# Editing an antibody Fv against β-L-arabinobiosidase HypBA2

The binder covers a patch of β-strands and adjoining loops on β-L-arabinobiosidase (HypBA2) from Bifidobacterium longum subsp. longum. The strands present charged and polar side chains, while the loops add proline, alanine and tyrosine surfaces and exposed backbone.

Target sequence: TNVDSASKSTTNVAKDADVTGTTYAEKDTNYPAKNAVDGKTVMESFWGTKGSENKTDTLNIKFKDGKQKIDDIRLYFYQSSSSQTISGYAEPANYKLEYQKDDGTWAPIADQVRTPNYAGANYNRIQFTPVETTTIRVTFTPQAGMAVGVKEIEAYNT

Starting Fv: VH: QVQLVQSGAEVKKPGASVKVSCKAFGYTFTGHALHWVRQAPGQGLEWVGWINPNSGDTNYAQKFQGRVTMTRDTSISTAYMELSRLRSDDTAVYYCARVRWGYEAFDIWGQGTMVTVSS VL: DIQMTQSPSSVSASVGDRVTIACRASESISSYLNWYQQRPGKAPQLLIYAASRLQSGVPSRFSGSGSGTDFTLTINSLQPEDFATYYCQQSWYYPWTFGGGTKLEIK

Modelled complex:
């Protein structure tokens, strides 16, 4: 039997990942990048870009256990509502998924099947032809006048 | 076979509007973004904008903001682009094109619709 | 907006030749660079996506390379059906923008 294959298909390899290299300076937010990989999808545990002057911001995810084979990414966005004290957040207008190749350069994750097809309000599942990598990054284009909040990013080998 | 089929050529006067249709065949219409790209005679390609056929959400190039409207009818797998207050420099072939997620590329193009704006 | 500069604007070559077309982005677009072929009177067709990946059904004599700002389309062993105009296009940031095109004429 292939115990390793079954075991990896249930493990979120992005949990507790190194988020160094994420573009938004944490000094200006109460919502640091580590919140996107802490295993929590609750409303107030998210990486937030409010106050960022960047056109886009990139969440950088280096897997703590080194090189992993992945084919399934799950993204959970935070969005503000009129009943919440945290304002100015909506799902991004677009997000781009990339993996780091062995030579250190970045490539788009190709052949993606997204559910839903553009950024959904909360849960997004992205399935793709497997890649082997130590690091993924996601670059977000915000909606006009809004910031992006990422409650969690997960990565699996399914 | 996967294809996009567009409505026929149009001749319009300055100040009029035109509505071009794009019917999808052979794939799930709501599963891919649909973009519009135009090409003036003898010129290169210019991006107009896109529609998410599932939600109806749109994004337009700033140049066309306020003059272009993109819509769709999911029951007949058809997208539409309407351009108003036409000028002679809107004369172009208008293409619809499907985007595949991940590499953000136009993998299927309609045959194009010539729109001629002349006095 | 990201400006895409394509060179040369035209090239004449013989069947069997190797042709290289360059495309430069005004800022980094990672590998979000696509190449299209447009034959006279026809819609564009996708050749290369993600800088270097060959679209299904495209002959292997076409290849793409580059990342960041500098990209190249190469056609090896040019064939008569390769007479067309070639466009690069970035899909990194809206508005999506195209290069000015390279017209390839077969001698």
């Amino acid at each position: 039997t292939n115990v390793d294959s079954a075991s990896k298909s249930t493990t979120n390899v992005a949990k507790d990942a190194d988020v160094t290299g994420t573009t938004y300076a944490e000094k200006d937010t109460n919502y640091p990048a580590k919140n996107a990989v802490d295993g929590k999808t609750v409303m107030e545990s998210f990486w937030g870009t409010k106050g960022s002057e960047n056109k886009t911001d990139t969440l950088n995810i280096k897997f703590k256990d080194g090189k992993q084979k992945i084919d399934d990414i799950r993204l959970y966005f935070y969005q503000s509502s009129s009943s919440q004290t945290i304002s100015g957040y909506a799902e991004p207008a677009n997000y781009k998924l990339e993996y780091q190749k062995d030579d250190g350069t970045w490539a788009p994750i190709a052949d993606q099947v997204r559910t839903p097809n553009y950024a959904g309000a909360n849960y997004n599942r992205i399935q793709f032809t497997p890649v082997e990598t130590t690091t993924i990054r996601v670059t977000f284009t915000p909606q006009a006048g809004m910031a992006v909040g990422v409650k969690e990013i997960e990565a699996y080998n399914t | 076979q996967v294809q996009l089929v567009q409505s026929g050529a149009e001749v319009k006067k300055p100040g009029a509007s035109v509505k071009v249709s794009c019917k999808a065949f052979g794939y799930t219409f709501t599963g891919h973004a649909l973009h519009w790209v135009r090409q003036a005679p003898g010129q290169g390609l210019e991006w107009v904008g896109w529609i998410n056929p599932n939600s109806g959400d749109t994004n337009y190039a700033q140049k066309f903001q306020g003059r272009v409207t993109m819509t769709r009818d999911t029951s007949i797998s058809t997208a539409y682009m309407e351009l108003s207050r036409l000028r002679s420099d809107d004369t172009a072939v208008y293409y619809c094109a499907r985007v595949r997620w991940g590499y953000e590329a136009f993998d299927i193009w309609g045959q194009g619709t010539m729109v001629t704006v002349s006095s | 907006d990201i400006q895409m500069t394509q060179s040369p604007s035209s090239v004449s070559a013989s069947v069997g030749d190797r042709v290289t077309i360059a495309c430069r982005a005004s800022e980094s677009i990672s590998s979000y660079l696509n190449w299209y072929q447009q034959r006279p009177g026809k819609a564009p067709q996708l050749l290369i996506y993600a800088a270097s990946r060959l679209q299904s059904g495209v002959p292997s004599r076409f290849s793409g390379s580059g990342s960041g700002t500098d990209f190249t389309l190469t056609i090896n062993s040019l064939q008569p059906e390769d007479f067309a105009t070639y466009y690069c296009q970035q899909s990194w940031y809206y508005p999506w923008t195209f290069g000015g095109g390279t017209k390839l004429e077969i001698k």

Every structure and outcome here is computed rather than measured, so effects on binding are plausible estimates at best. Numbering runs sequentially along each chain. Binder residues are marked heavy or light, and all others belong to the target. Each variant is built on and compared with the incumbent, the best design so far.

## 1. Heavy p.Glu104Asp / light p.Trp96Tyr

Heavy Glu104 in CDR-H3 grazes target Asn94, and light Trp96 in CDR-L3 has no stable contact. The pair is predicted to boost binding and is carried forward.

Both new residues sit at the edge of contact with target Asn94 and Lys96. Elsewhere, heavy Asn54 gains a hydrogen bond to Tyr118, and heavy Tyr103 settles against Pro108 and bonds to the Ile109 backbone. Smaller side chains may let neighbouring loops seat more closely, though neither edit is isolated.

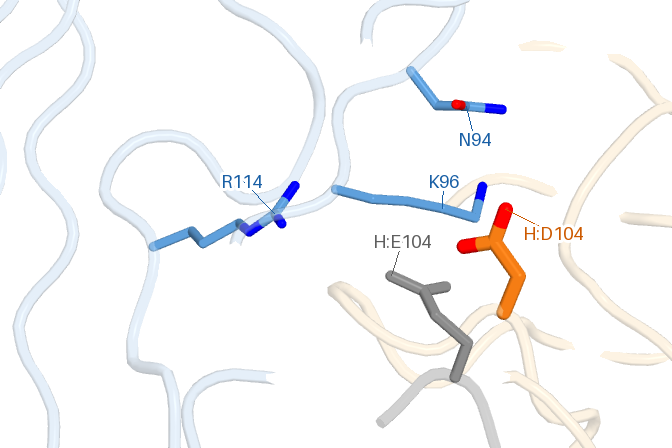
Heavy p.Glu104Asp, with the old side chain gray, the new one orange, and target Asn94, Lys96 and Arg114 blue. Here and below, any dashes link polar atoms that lie close in one sampled model; the text goes by what most predictions agree on, which may be fewer bonds.

## 2. Heavy p.Gly31Leu/p.His32Gly/p.Asp57Leu/p.Asp104Glu

Heavy Gly31 bonds through its backbone to target Asn117, which heavy His32 brushes. Heavy Asp57 skims Gln143, and heavy Asp104 skims Asn94 and Lys96. Predicted binding is essentially unchanged, so the incumbent stays.

Heavy Leu31 keeps the backbone bond, heavy Gly32 loses contact, and the other two remain marginal. Heavy Trp101 trades Tyr118 for Val113. The edited side chains seem to contribute little directly.

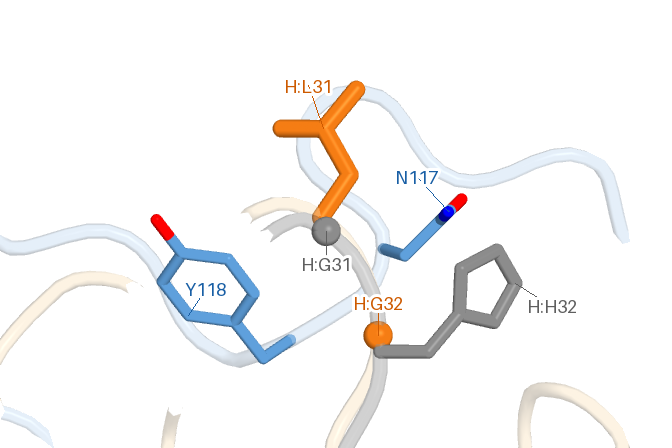
Heavy p.Gly31Leu/p.His32Gly beside target Asn117 and Tyr118.

## 3. Light p.Tyr93Thr

Light Tyr93 in CDR-L3 rests against target Lys55, Thr56 and Thr141. The modelled interface holds level, and the edit is not kept.

Threonine only just reaches Lys55 and Thr56, suggesting that the ring's packing is dispensable.

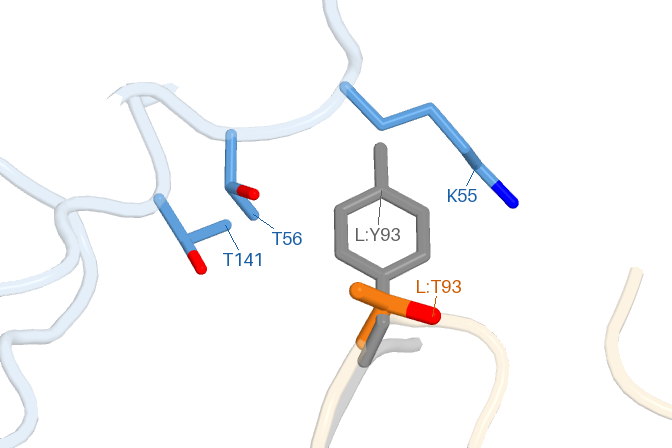
Light p.Tyr93Thr with target Lys55, Thr56 and Thr141.

## 4. Heavy p.Asn54Tyr / light p.Tyr96Trp

Heavy Asn54 in CDR-H2 lies against target Tyr118 and hydrogen-bonds to it, while light Tyr96 grazes Asn94 and Lys96. These edits are predicted to diminish binding.

Heavy Tyr54 keeps the packing without the bond, and light Trp96 makes no lasting contact. Heavy Asp104 gains a salt bridge to Lys96, but heavy Tyr103 and light Tyr32 lose their bonds to the Ile109 and Leu97 backbones, respectively. The lost hydrogen bonds probably outweigh the gain.

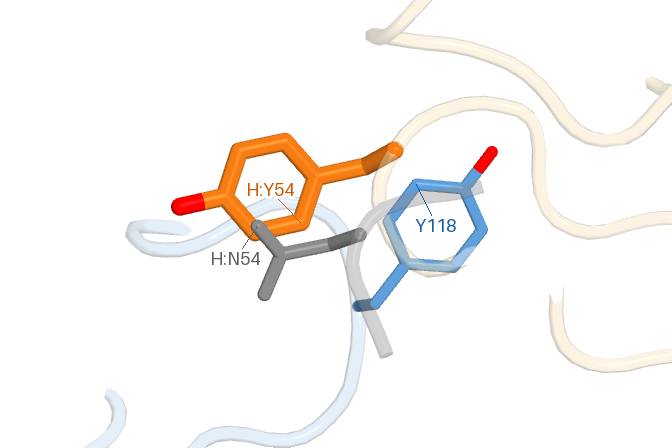
Heavy p.Asn54Tyr next to target Tyr118.

## 5. Heavy p.Ala33Gly/p.Asp57Asn / light p.Tyr96Trp

Heavy Ala33 has no stable contact, heavy Asp57 brushes target Gln143, and light Tyr96 brushes Asn94 and Lys96. The modelled interface deteriorates.

Heavy Asn57 gains a hydrogen bond to Gln143, while the other new residues stay out of contact. The same bonds to the Ile109 and Leu97 backbones disappear as in variant 4. This implicates the shared light Trp96, whose bulk may displace neighbouring loops.

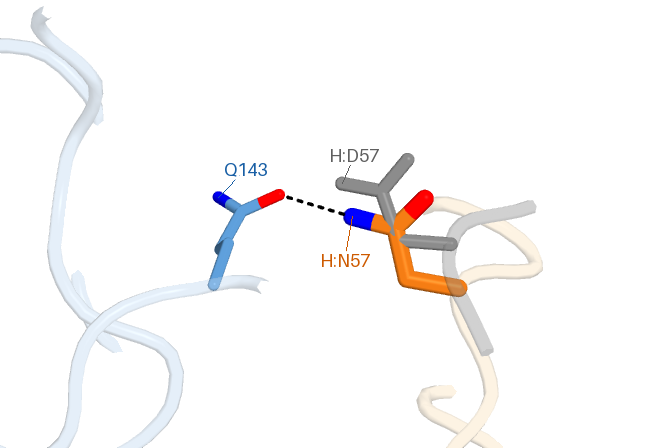
Heavy p.Asp57Asn with target Gln143.

## 6. Heavy p.Thr30Trp/p.Tyr103Trp / light p.Arg53Tyr

Heavy Thr30 skims target Tyr118. Heavy Tyr103 covers Pro108 and bonds to the Ile109 and Asp111 backbones, and light Arg53 forms a salt bridge with Asp111. Predicted binding diminishes.

Heavy Trp30 stays peripheral. Heavy Trp103 lies along Ile109 to Asp111 and bonds to the Ala110 backbone instead, while light Tyr53 meets Ala110 but cannot form the salt bridge. Either the altered backbone bonding or the lost charge pair could be responsible.

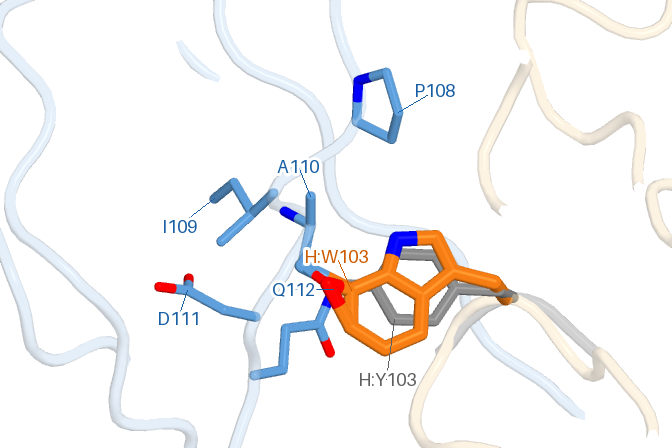
Heavy p.Tyr103Trp along target Pro108 to Gln112.

## 7. Heavy p.Asp57Asn/p.Asn59Ile/p.Arg100Tyr / light p.Tyr93Thr

Heavy Asp57 grazes target Gln143, heavy Asn59 and heavy Arg100 lack stable contacts, and light Tyr93 leans on Lys55, Thr56 and Thr141. The modelled interface improves slightly, and all four edits enter the incumbent.

Heavy Asn57 hydrogen-bonds to Gln143, and heavy Ile59 just reaches Ala93. Heavy Tyr100 remains unengaged, and light Thr93 gives up most of the ring's packing. Nearby, light Trp92 meets Glu98, and the light Tyr94 backbone bonds to Lys55. These small gains may add up, but no single edit can be credited.

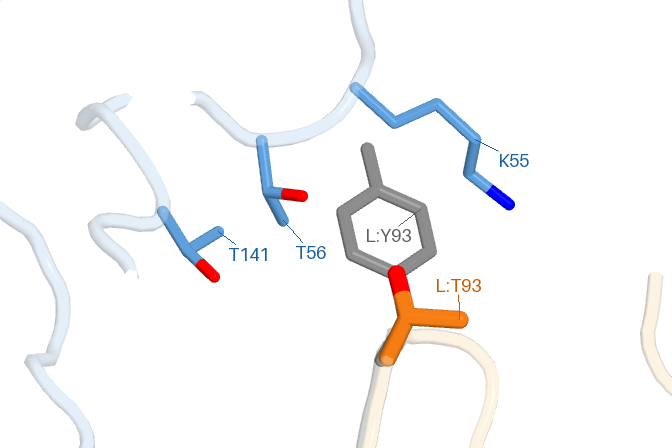
Light p.Tyr93Thr near target Lys55, Thr56 and Thr141.

## 8. Heavy p.Ile59Asn / light p.Ala50Tyr

Heavy Ile59 makes glancing contact with target Ala93, as light Ala50 in CDR-L2 does with Pro108. The variant is predicted to diminish binding sharply.

Heavy Asn59 brushes Ala144. Light Tyr50 bonds to Glu98 and presses on Ala107 and Pro108, but light Ser31 and light Tyr32 lose their packing against Pro108, and heavy Tyr103 loses its Ile109 bond. The large ring probably crowds out its neighbours, costing more than its own contacts bring.

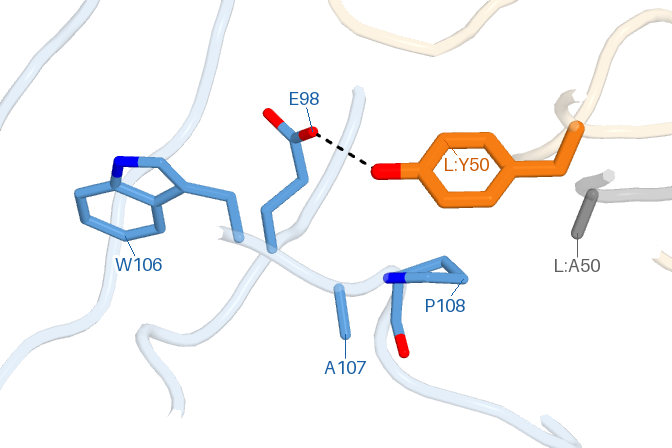
Light p.Ala50Tyr with target Glu98, Trp106, Ala107 and Pro108.

## 9. Heavy p.Gly31Ser/p.Ser55Arg/p.Trp101His

Target Asn117 bonds to the heavy Gly31 backbone and lies against heavy Trp101, while heavy Ser55 has no regular partner. With these edits, the modelled interface deteriorates.

Heavy Ser31 keeps the bond, heavy Arg55 forms a salt bridge with Glu91, and heavy His101 contacts Val113, Arg114 and Asn117. Heavy Asn57, however, loses its Gln143 bond. That loss or the smaller ring may matter, but the contacts give no clear explanation.

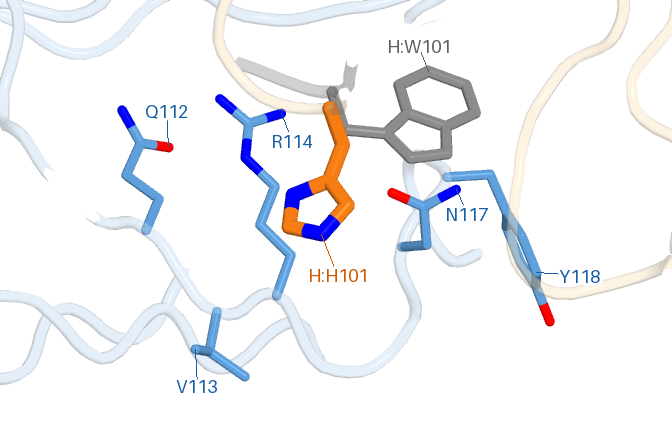
Heavy p.Trp101His among target Gln112, Val113, Arg114, Asn117 and Tyr118.

## 10. Heavy p.Ile59Asn/p.Val99Leu

Heavy Ile59 skims target Ala93, and heavy Val99 makes no lasting contact. Predicted binding hardly moves, leaving the incumbent in place.

Neither new residue engages the target. Since heavy Asn59 is tolerated here, light Tyr50 is the likelier cause of the drop in variant 8.

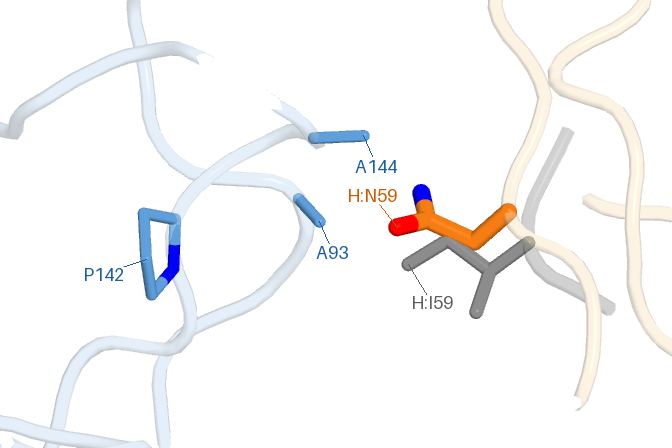
Heavy p.Ile59Asn near target Ala93, Pro142 and Ala144.

## 11. Heavy p.Gly31Ser/p.Ser55Arg/p.Gly102Ala

Heavy Gly31 has its backbone bond to target Asn117, heavy Ser55 is free, and heavy Gly102 brushes Gln112 and Arg114. The modelled interface is about as good as before, and the incumbent stands.

Heavy Ala102 nestles against Gln112. Heavy Ser31 loosens from Asn117 as heavy Tyr100 bonds to that residue and the Arg114 backbone. Heavy Arg55 pairs with Glu91 and reaches Tyr118 and the Ala119 backbone. Lost bonds from heavy Asn57 to Gln143 and light Tyr94 to Asn94 may cancel these gains.

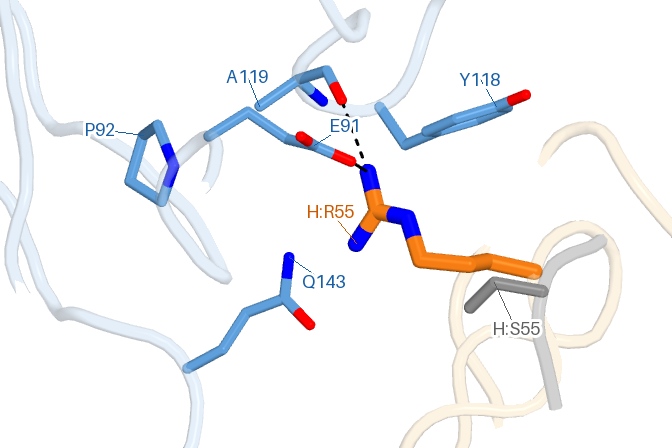
Heavy p.Ser55Arg with target Glu91, Pro92, Tyr118, Ala119 and Gln143.

## 12. Heavy p.Ala33Ser/p.Ile59Asn/p.Trp101Tyr

Heavy Ala33 is out of contact, heavy Ile59 grazes target Ala93, and heavy Trp101 rests on Asn117. No appreciable change in binding is predicted, and the edits are dropped.

Heavy Ser33 and heavy Asn59 add little contact. Heavy Tyr101 lies against Asn117 and Tyr118, so another large aromatic ring can apparently stand in for tryptophan.

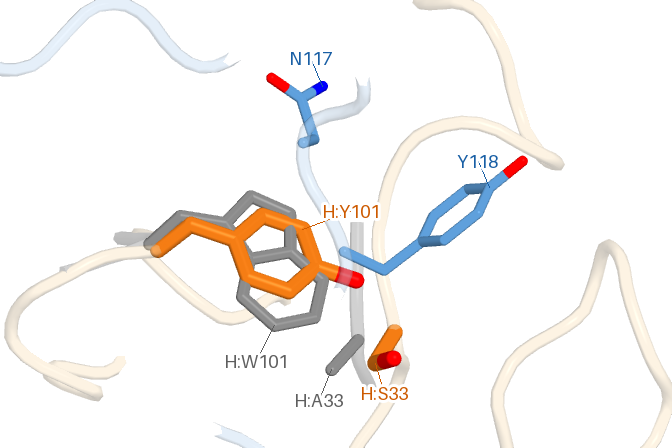
Heavy p.Trp101Tyr/p.Ala33Ser beside target Asn117 and Tyr118.

## 13. Heavy p.Gly31Ser/p.Gly102Ala

The heavy Gly31 backbone bonds to target Asn117, and heavy Gly102 skims Gln112 and Arg114. This pair is predicted to boost binding slightly, giving a new incumbent.

Heavy Ala102 fits against Gln112, heavy Ser31 only brushes Asn117, and heavy Tyr100 again bonds to Asn117 and the Arg114 backbone. The added methyl may fill a small gap and steady CDR-H3. The Gln143 bond survives, unlike in variant 11, which differs only by heavy Arg55. That arginine thus appears to bring no net benefit despite its salt bridge.

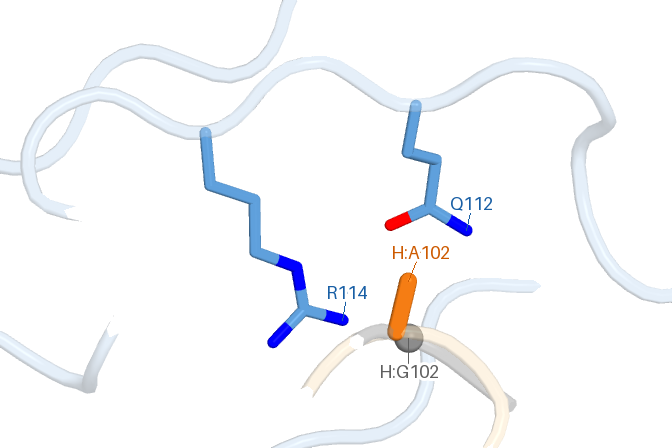
Heavy p.Gly102Ala with target Gln112 and Arg114.

## 14. Heavy p.Ser31Gly/p.Asn54Arg/p.Ile59Asn

Heavy Ser31 grazes target Asn117, heavy Asn54 sits against Tyr118, and heavy Ile59 now rests on Ala93. The modelled interface deteriorates.

Heavy Gly31 regains its backbone bond, heavy Arg54 still meets Tyr118, and heavy Asn59 makes only faint contacts. Heavy Tyr100 loses its hold on Arg114 and Asn117, a plausible cause that cannot be assigned to one edit.

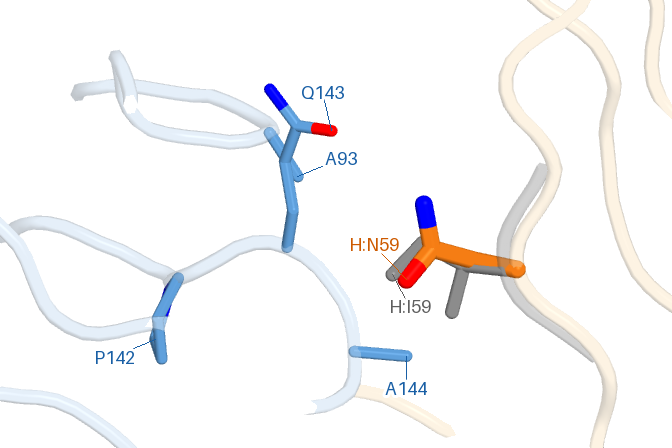
Heavy p.Ile59Asn with target Ala93, Pro142, Gln143 and Ala144.

## What the predictions favor

Variant 13 is the best design overall, combining its edits with those of variants 1 and 7. Its interface is modelled with confidence, and its predicted binding is far better than that of the starting Fv.

Final Fv: VH: QVQLVQSGAEVKKPGASVKVSCKAFGYTFTSHALHWVRQAPGQGLEWVGWINPNSGNTIYAQKFQGRVTMTRDTSISTAYMELSRLRSDDTAVYYCARVYWAYDAFDIWGQGTMVTVSS VL: DIQMTQSPSSVSASVGDRVTIACRASESISSYLNWYQQRPGKAPQLLIYAASRLQSGVPSRFSGSGSGTDFTLTINSLQPEDFATYYCQQSWTYPYTFGGGTKLEIK

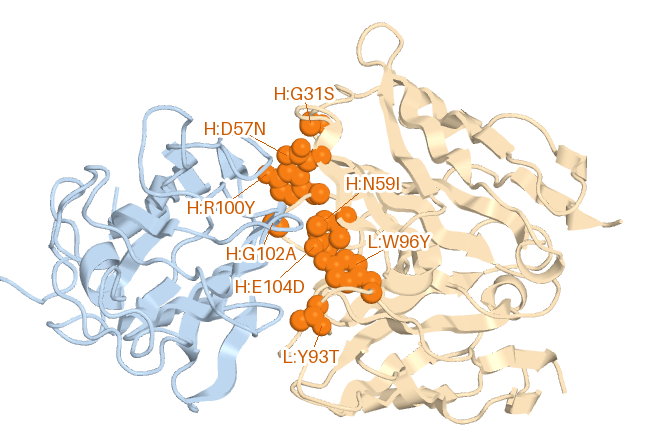
The final complex, with the target pale blue, the binder pale orange, and side chains that differ from the start as orange spheres.

On the strands, the predictions favor polar and aromatic partners around target Lys96: a carboxylate at heavy 104, tyrosine at light 96, and the rings of light Tyr32 and light Trp92, though these last two are never varied. Along the loop from Pro108 to Gln112, they favor heavy Tyr103 for its packing and backbone bonds, with small alanines at heavy 102 and light 50.

Around target Asn117 and Tyr118, the favored arrangement has tryptophan or tyrosine at heavy 101, asparagine at heavy 54, and heavy Tyr100, which engages when heavy Ser31 and heavy Ala102 are both present. Heavy Asn57 supplies an amide for Gln143, while heavy 59 and light 93 appear tolerant.

The predictions argue most strongly against bulk at light 50, and repeatedly against tryptophan at light 96. Large residues at heavy 54, histidine at heavy 101, and heavy Trp103 with light Tyr53 are also suspect, though none of these is tested alone. A new salt bridge or ring contact is not expected to help when it costs neighbouring hydrogen bonds to the target's backbone.